Nanobody design against ribosome-binding factor A

The target is ribosome-binding factor A from the Patescibacteria group, represented by this sequence: MSKRDQRLTEIIRELSAIFFSRQSNRQSLITVTAVESRERGGKAIILITVLPEDQEESALAFARRRLTDLRQYILENSRLGRVPFLKVMIDSGEKNRQKIDEIERKL

The starting binder is a nanobody, numbered sequentially along its chain: QVQLVESGGGLVQPGGRLRLSCAASGFDVSIFRMQWYRQSPGTERELVAAIIAIRGETDYGDSVKGRFTISRDNAKTTVYLEMNSLKPEDTATYYCSARIFGTDYWGRGTQVTVSS

Backbone model:
Amino acid sequence: MSKRDQRLTEIIRELSAIFFSRQSNRQSLITVTAVESRERGGKAIILITVLPEDQEESALAFARRRLTDLRQYILENSRLGRVPFLKVMIDSGEKNRQKIDEIERKL
Amino acid sequence: QVQLVESGGGLVQPGGRLRLSCAASGFDVSIFRMQWYRQSPGTERELVAAIIAIRGETDYGDSVKGRFTISRDNAKTTVYLEMNSLKPEDTATYYCSARIFGTDYWGRGTQVTVSS
């Protein structure tokens, strides 16, 4: 991953984490775990986990509805001249790792 | 509740200096773009300086570039405008501003008058 892509994804990760922490509904916690650049920086995929897990579908729908506002927040609060097309998805890898950690803790 | 309170304005001679302060409360100044605007009677409000969230990058209006410096102290939740080499045309009411998740907040302003 290029230094430009690293910079882009880190800025988006930092600002999206702040945005969702302040804009989450009171019934769930949305955590941004990673941002992946696609299409040479034309698209950014924001990966999230949701607690409790049974609020995942609702939280994802909320996050998707707020992507236009998130794009504006990133534009206003960074030096990015253009904000890529934003997509939000559940981080299946992080979700699986959390379940594995719970099993190992019980021995 | 979000509040912005400017202070530090006053009367100063040409070539003088002033430091404006914007005390912010009800939000974290480090995660939002903070701005100084000014307005003279009969003119539109114009951007003077901005400090961009998190990374602290700064922007300046052309007429003040090189003379004014915006900064912030996150521990004191305060944004500053250091004004050097002041000119009569800098005479204005200076406003602190923030947009917080789509809502604009403004202070009441502090008057700066540059006159001999």
């Amino acid at each position: 991953m290029s230094k430009r892509d690293q910079r882009l994804t880190e800025i988006i990760r930092e600002l999206s984490a702040i945005f969702f922490s302040r804009q989450s509904n009171r019934q769930s916690l949305i955590t941004v775990t990673a941002v992946e650049s696609r299409e040479r920086g034309g698209k950014a995929i924001i990966l999230i986990t949701v607690l409790p897990e049974d609020q995942e579908e609702s939280a994802l729908a909320f996050a998707r509805r707020r992507l236009t506002d998130l794009r504006q927040y990133i534009l206003e609060n960074s030096r990015l001249g253009r904000v890529p097309f934003l997509k939000v998805m559940i981080d299946s890898g992080e979700k699986n790792r959390q379940k594995i950690d719970e099993i190992e803790r019980k021995l | 509740q979000v509040q912005l309170v400017e202070s530090g304005g006053g009367l100063v001679q040409p070539g003088g200096r002033l430091r404006l302060s914007c005390a912010a409360s009800g939000f974290d100044v480090s995660i939002f773009r903070m701005q100084w605007y000014r307005q003279s009677p009969g003119t539109e409000r114009e951007l003077v300086a901005a400090i961009i969230a998190i990374r602290g990058e700064t922007d300046y209006g052309d007429s003040v570039k090189g003379r004014f410096t915006i900064s912030r102290d996150n521990a004191k939740t305060t944004v500053y405008l250091e004004m050097n080499s002041l000119k009569p045309e800098d005479t204005a009411t200076y406003y602190c501003s923030a947009r917080i998740f789509g809502t604009d907040y403004w202070g009441r302003g502090t008057q700066v008058t540059v006159s001999s």

All structures here are computed, and every statement about binding is a prediction from the modelled interface rather than a measurement.

1. The first candidate changes phenylalanine 101 to leucine in the binder's CDR3, and by the model it is more likely to bind. Phe101 lies against the target's Phe19, Arg22, Gln23 and Tyr73. Leu101 keeps Tyr73 but gives up the rest, meeting Asp69 instead and forming a backbone hydrogen bond to Glu76. The smaller side chain probably lets the loop settle against the helix that carries these residues. This candidate becomes the running best.

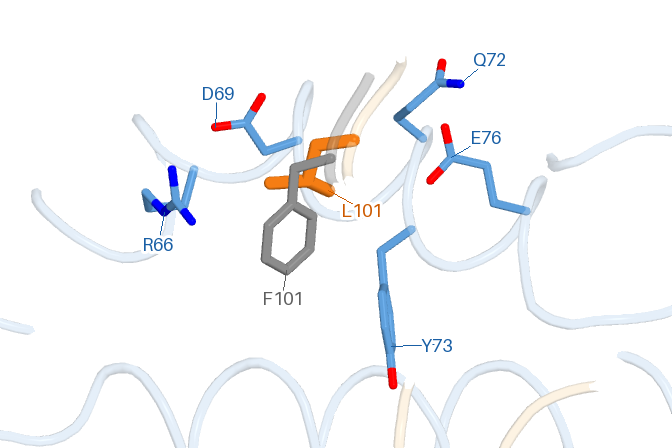
Phenylalanine 101 to leucine near the target's Asp69, Tyr73 and Glu76, with the old binder laid onto the new pose, the old side chain in gray, the new one in orange and target residues in blue. Throughout, dashed lines are the polar contacts of just the one model drawn; the text counts only contacts that most of the models share.

2. Changing isoleucine 52 to aspartate in CDR2 makes binding far less likely in the model. In the running best, Ile52 rests against the target's Asn77 and Arg79, where a helix gives way to a loop. An acid near an arginine might seem attractive, but the variant cannot be placed reliably on the target. Most likely this spot needs nonpolar bulk, and a carboxylate is costly to shield from water. Ile52 stays.

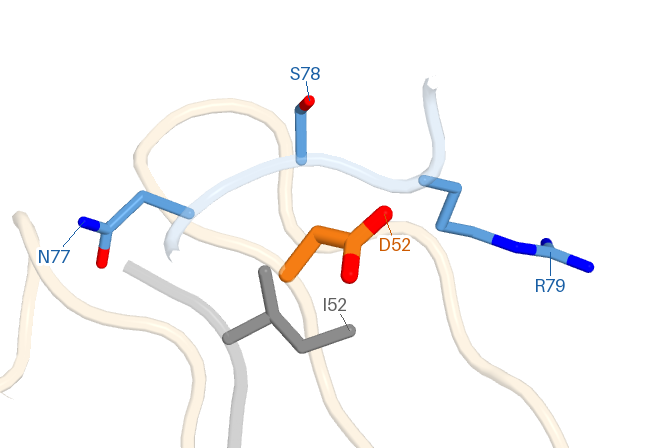
Isoleucine 52 to aspartate, with the target's Asn77, Ser78 and Arg79.

3. With aspartate 28 to isoleucine in CDR1, the predicted chance of binding falls sharply. Asp28 forms a salt bridge with the target's Arg22 in the running best, whereas the variant has no trustworthy binding arrangement. Isoleucine removes the charge and puts a branched, oily group in a polar setting, and either could be the cost. The replacement is dropped.

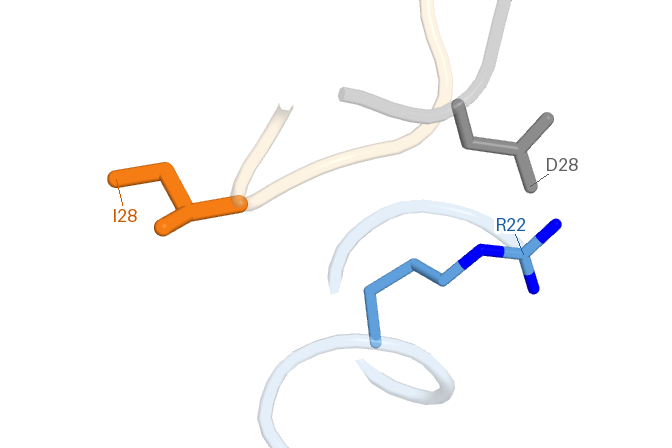
Aspartate 28 to isoleucine beside the target's Arg22, with the variant laid onto the earlier design's pose.

4. The next candidate changes aspartate 28 to methionine and is much less likely to bind, by the model. The complex again becomes uncertain, leaving no dependable contact in place of the pairing with the target's Arg22. Methionine is flexible and unbranched, so isoleucine's shape is probably not the whole problem, and the position appears to prefer a polar or acidic residue. The running best keeps Asp28.

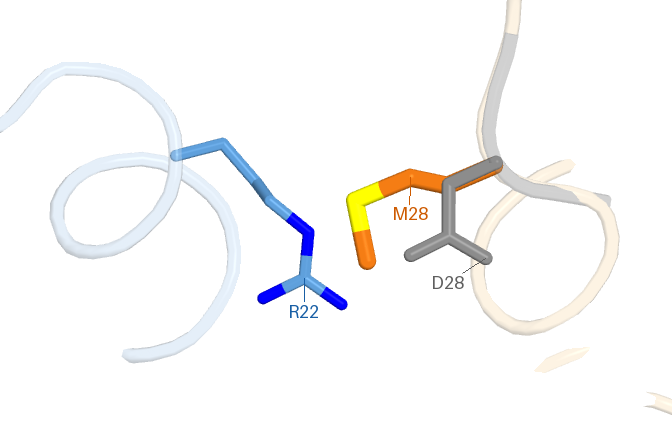
Aspartate 28 to methionine beside the target's Arg22, with the variant laid onto the earlier design's pose.

5. Here aspartate 28 to methionine comes with glutamate 57 to lysine in CDR2, and the model rates binding far less likely. In the running best, Asp28 pairs with the target's Arg22, while Glu57 lies along Arg79 and makes a salt bridge to it. The variant finds no convincing position. Lysine could repel Arg79, but Met28 alone already does comparable damage, so we learn little about position 57. Neither replacement is kept.

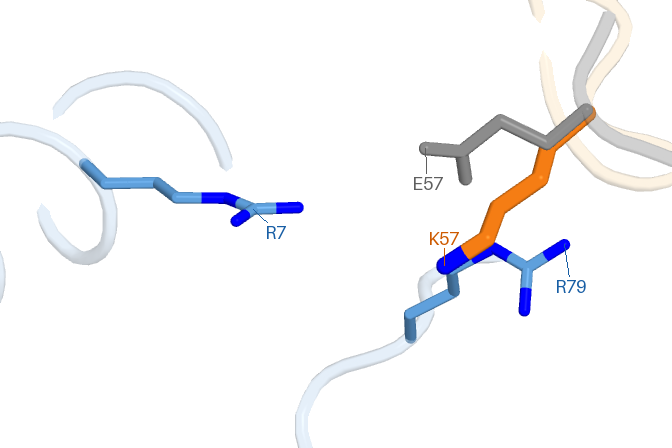
Glutamate 57 to lysine near the target's Arg7 and Arg79, with the variant laid onto the earlier design's pose.

6. Arginine 33 to proline in CDR1, together with leucine 101 to tryptophan, gives a candidate far less likely to bind in the model. Arg33 makes a backbone hydrogen bond to the target's Asn77, but Pro33 only grazes Glu76 and Asn77. Trp101 leaves Asp69 and Glu76 for the patch of Phe19, Arg22, Gln23 and Tyr73, hydrogen bonding to Gln23. The binder's Ala53 also loses Asn77, and its Gly102 loses a backbone bond to Glu76. The hold on the end of this helix seems to loosen, whether through proline's constrained backbone, tryptophan's bulk or both. The pair is discarded.

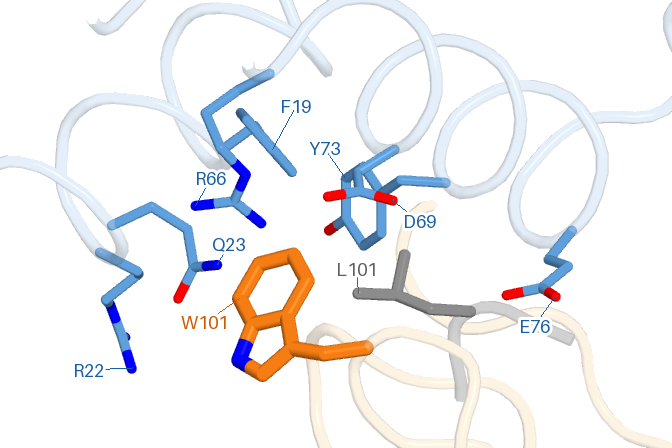
Leucine 101 to tryptophan among the target's Phe19, Arg22, Gln23, Asp69, Tyr73 and Glu76.

7. Combining glutamate 57 to aspartate with leucine 101 to phenylalanine leaves the binder less likely to bind, by the model. Asp57 preserves both the packing and the salt bridge with the target's Arg79. Phe101 touches Phe19 and Tyr73 but forfeits Asp69 and the backbone bond to Glu76. This undoes the first candidate's replacement, so phenylalanine is the likelier cause, though the shorter acid is not tested alone. The running best stands.

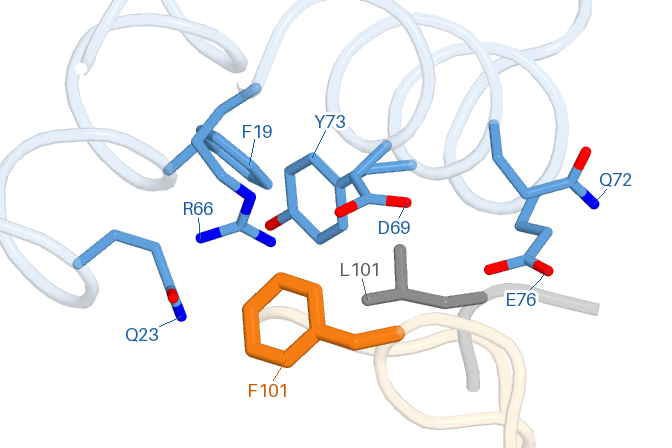
Leucine 101 to phenylalanine, with the target's Phe19, Asp69, Tyr73 and Glu76.

8. Glycine 102 to arginine in CDR3 leaves the predicted likelihood of binding about the same. Arg102 retains glycine's backbone bond to the target's Glu76 and adds packing and a hydrogen bond with Gln72, which the binder's Leu101 now touches too. Such polar contacts may do little more than repay the cost of displacing water and ordering a long side chain. Gly102 remains.

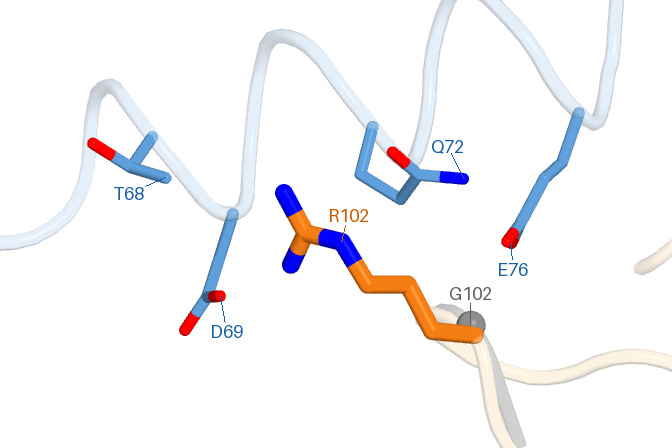
Glycine 102 to arginine near the target's Asp69, Gln72 and Glu76.

9. Two CDR2 replacements, arginine 55 to threonine and aspartate 59 to threonine, make the modelled binder much less likely to bind. Arg55 forms a salt bridge with the target's Glu14, and Asp59 forms one with Arg79. Neither threonine keeps a lasting contact, and the binder's Ala53 slips off Asn77. Short, neutral side chains presumably cannot stand in for these charge pairs, although the loss cannot be divided between them. Both original residues stay.

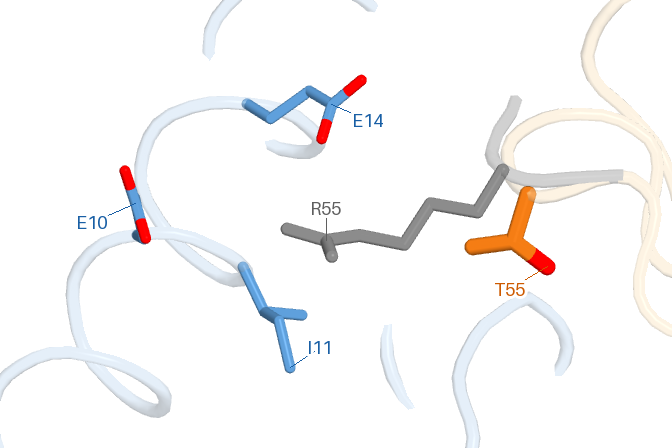
Arginine 55 to threonine, with the target's Glu10, Ile11 and Glu14.

10. This candidate pairs isoleucine 31 to methionine in CDR1 with glutamate 57 to methionine, and the model finds it more likely to bind. Ile31 sits against the target's Ile18 and Arg22. Met31 trades Ile18 for Phe19, Gln23 and the side of Tyr73, while keeping Arg22 and the backbone bond to Tyr73. A long, flexible side chain plausibly suits this partly aromatic patch, which Phe101 occupied at the start. Met57 still lies along Arg79, without the salt bridge. Elsewhere in the binder, Ala53 gains a backbone bond to Asn77, Ile54 loses Ile18, and Asp59 loses its salt bridge to Arg79. Neither methionine can be credited separately, and both enter the running best.

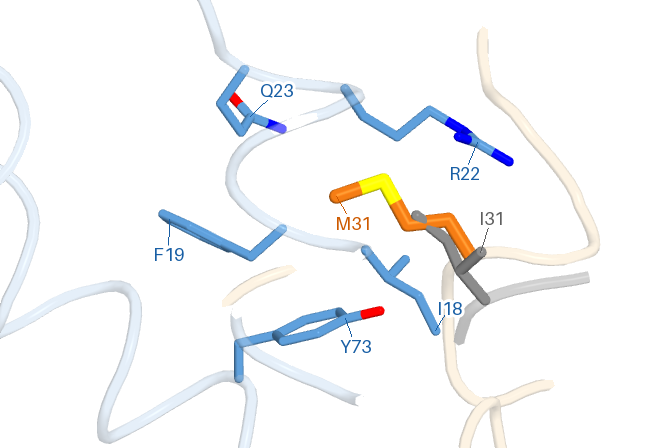
Isoleucine 31 to methionine among the target's Ile18, Phe19, Arg22, Gln23 and Tyr73.

11. Isoleucine 54 to leucine in CDR2 raises the predicted likelihood of binding. Both side chains nestle against the target's Ile11, Glu14, Leu15 and Ser78. Leucine gives up isoleucine's contact with Asn77, including a bond between the two backbones, while the binder's Asp59 recovers its salt bridge to Arg79. Moving the branch point away from the backbone may ease the loop's fit, though the local contacts alone do not explain the gain. Leu54 is carried into the running best.

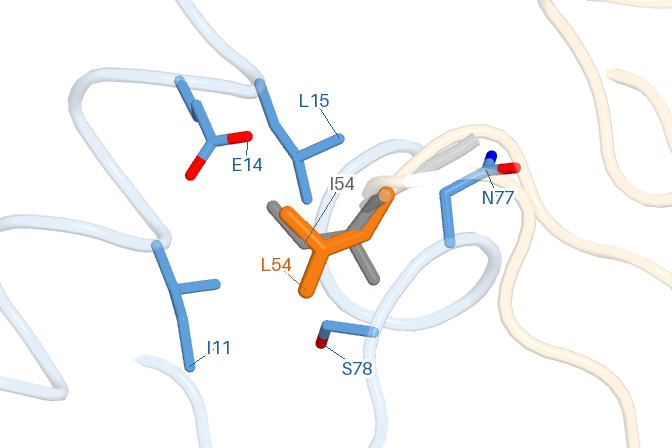
Isoleucine 54 to leucine, with the target's Ile11, Glu14, Leu15, Asn77 and Ser78.

12. After arginine 33 to threonine, the binder is far less likely to bind, by the model. Arg33 contributes its backbone bond to the target's Asn77, and the variant yields no reliable complex. Threonine could in principle make the same bond, so that contact does not account for the result. The arginine side chain may support the surrounding loops or complement the nearby Glu76 of the target. It is retained.

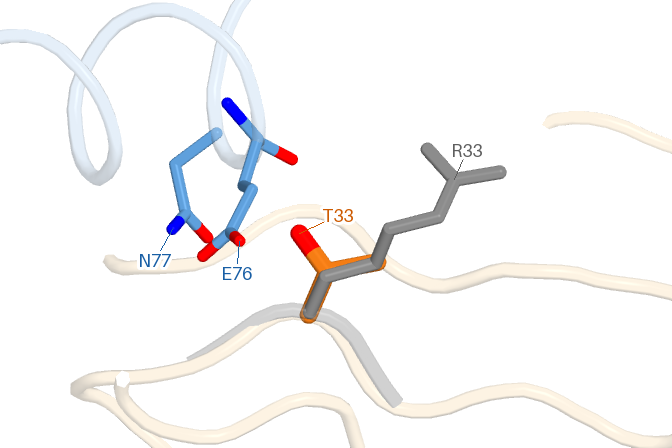
Arginine 33 to threonine near the target's Glu76 and Asn77, with the variant laid onto the earlier design's pose.

13. Changing arginine 33 to tyrosine also makes predicted binding much less likely. Where Arg33 bonds through its backbone to the target's Asn77, the model cannot settle on a placement for the variant. Since a large aromatic residue fares as poorly as a small polar one, size alone seems insufficient, and arginine's charge or flexible reach may be what counts. The running best is unchanged.

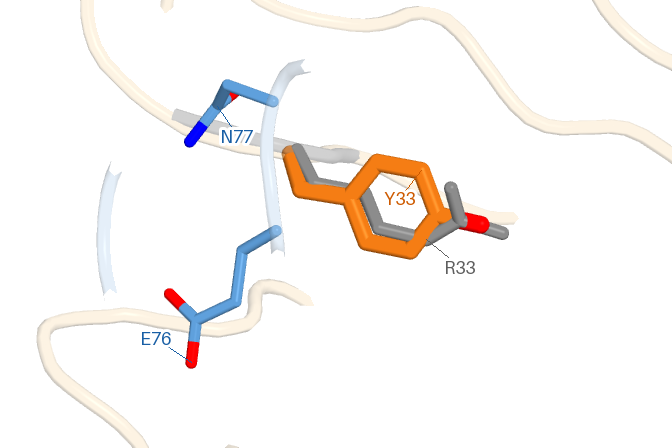
Arginine 33 to tyrosine near the target's Glu76 and Asn77, with the variant laid onto the earlier design's pose.

14. With aspartate 28 to glutamate, the candidate is about as likely to bind as the running best, by the model. Asp28's salt bridge to the target's Arg22 disappears, and Glu28 makes no persistent contact. That bridge therefore looks dispensable. The earlier losses with isoleucine and methionine more probably reflect a need for negative charge or polarity in this part of CDR1. Asp28 is kept.

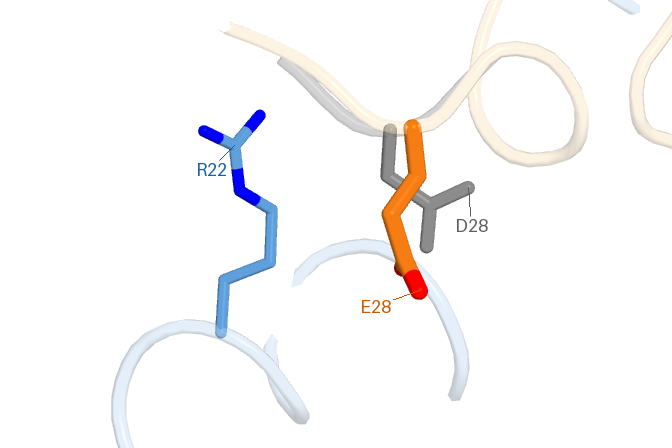
Aspartate 28 to glutamate beside the target's Arg22.

15. Leucine 54 to histidine, combined with glycine 102 to tyrosine, makes little difference to the modelled chance of binding. His54 keeps leucine's contacts with the target's Ile11, Glu14 and Leu15 but loses Ser78, adding a hydrogen bond to Glu14 and a backbone bond with Asn77. Tyr102 leans on Gln72 and preserves the backbone bond to Glu76. The binder's Asp59 loses its salt bridge to Arg79. Gains and losses may cancel, and neither replacement is adopted.

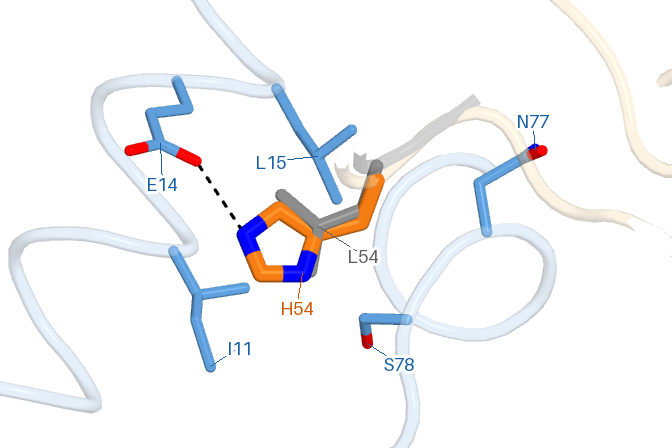
Leucine 54 to histidine, with the target's Ile11, Glu14, Leu15, Asn77 and Ser78.

16. Isoleucine 52 to serine and leucine 101 to methionine together give a candidate that the model considers far less likely to bind. In the running best, Ile52 covers the target's Asn77 and Ser78, while Leu101 meets Asp69 and Tyr73 and bonds through its backbone to Glu76. The variant has no credible docking arrangement. Losing nonpolar bulk at position 52 would fit the aspartate result, but Met101 may contribute as well. Both are set aside.

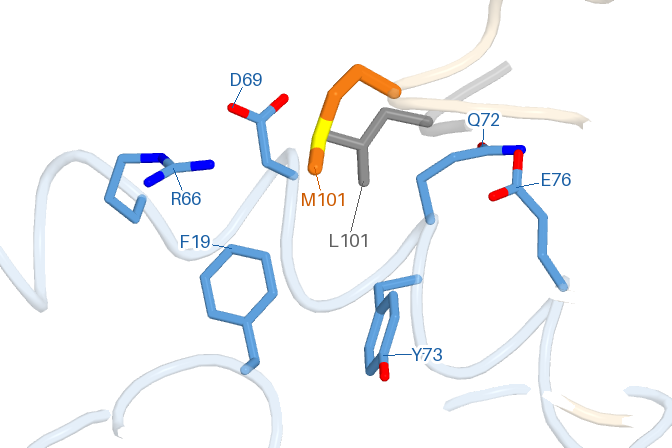
Leucine 101 to methionine near the target's Asp69, Tyr73 and Glu76, with the variant laid onto the earlier design's pose.

The best design overall is candidate 11, which carries isoleucine 31 to methionine, isoleucine 54 to leucine, glutamate 57 to methionine and phenylalanine 101 to leucine. Its interface is modelled with confidence, and it is predicted to be far more likely to bind than the starting nanobody.

The final sequence is: QVQLVESGGGLVQPGGRLRLSCAASGFDVSMFRMQWYRQSPGTERELVAAIIALRGMTDYGDSVKGRFTISRDNAKTTVYLEMNSLKPEDTATYYCSARILGTDYWGRGTQVTVSS

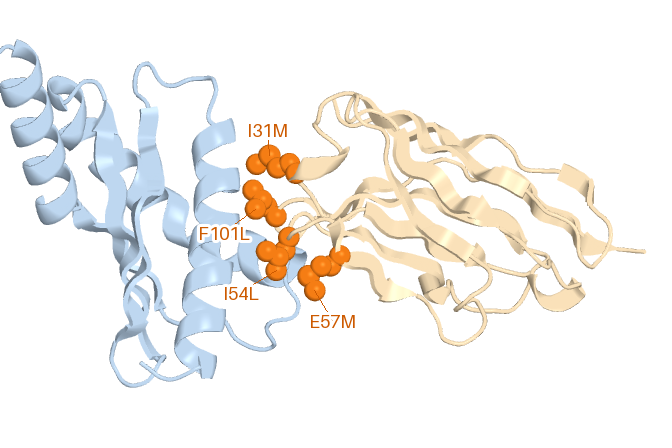
The whole final complex, with the target in pale blue, the binder in pale orange and the side chains that differ from the start as orange spheres.

For this target, the predictions favor a binder that holds the stretch from Tyr73 to Arg79 through its own backbone. The binder's Met31 bonds to Tyr73, Leu101 and Gly102 to Glu76, Arg33 and Ala53 to Asn77, and Thr58 to Arg79. Around these bonds they favor mostly aliphatic side chains: Ile52 over the target's Asn77 and Ser78, Leu54 against Ile11 and Leu15, and Leu101 against Asp69 and Tyr73. Met31, beside Phe19 and Tyr73, and Met57, along Arg79, are supported as a pair.

The predictions also favor keeping arginine at binder position 33, an acid at 28, and the charges of Arg55 and Asp59, tested only together, opposite the target's Glu14 and Arg79. Position 102 accepts larger side chains without evident benefit. The things to avoid are hydrophobic residues at 28, small polar residues at 52, aromatic rings at 101, and replacements of Arg33, even though its visible contact is made by the backbone.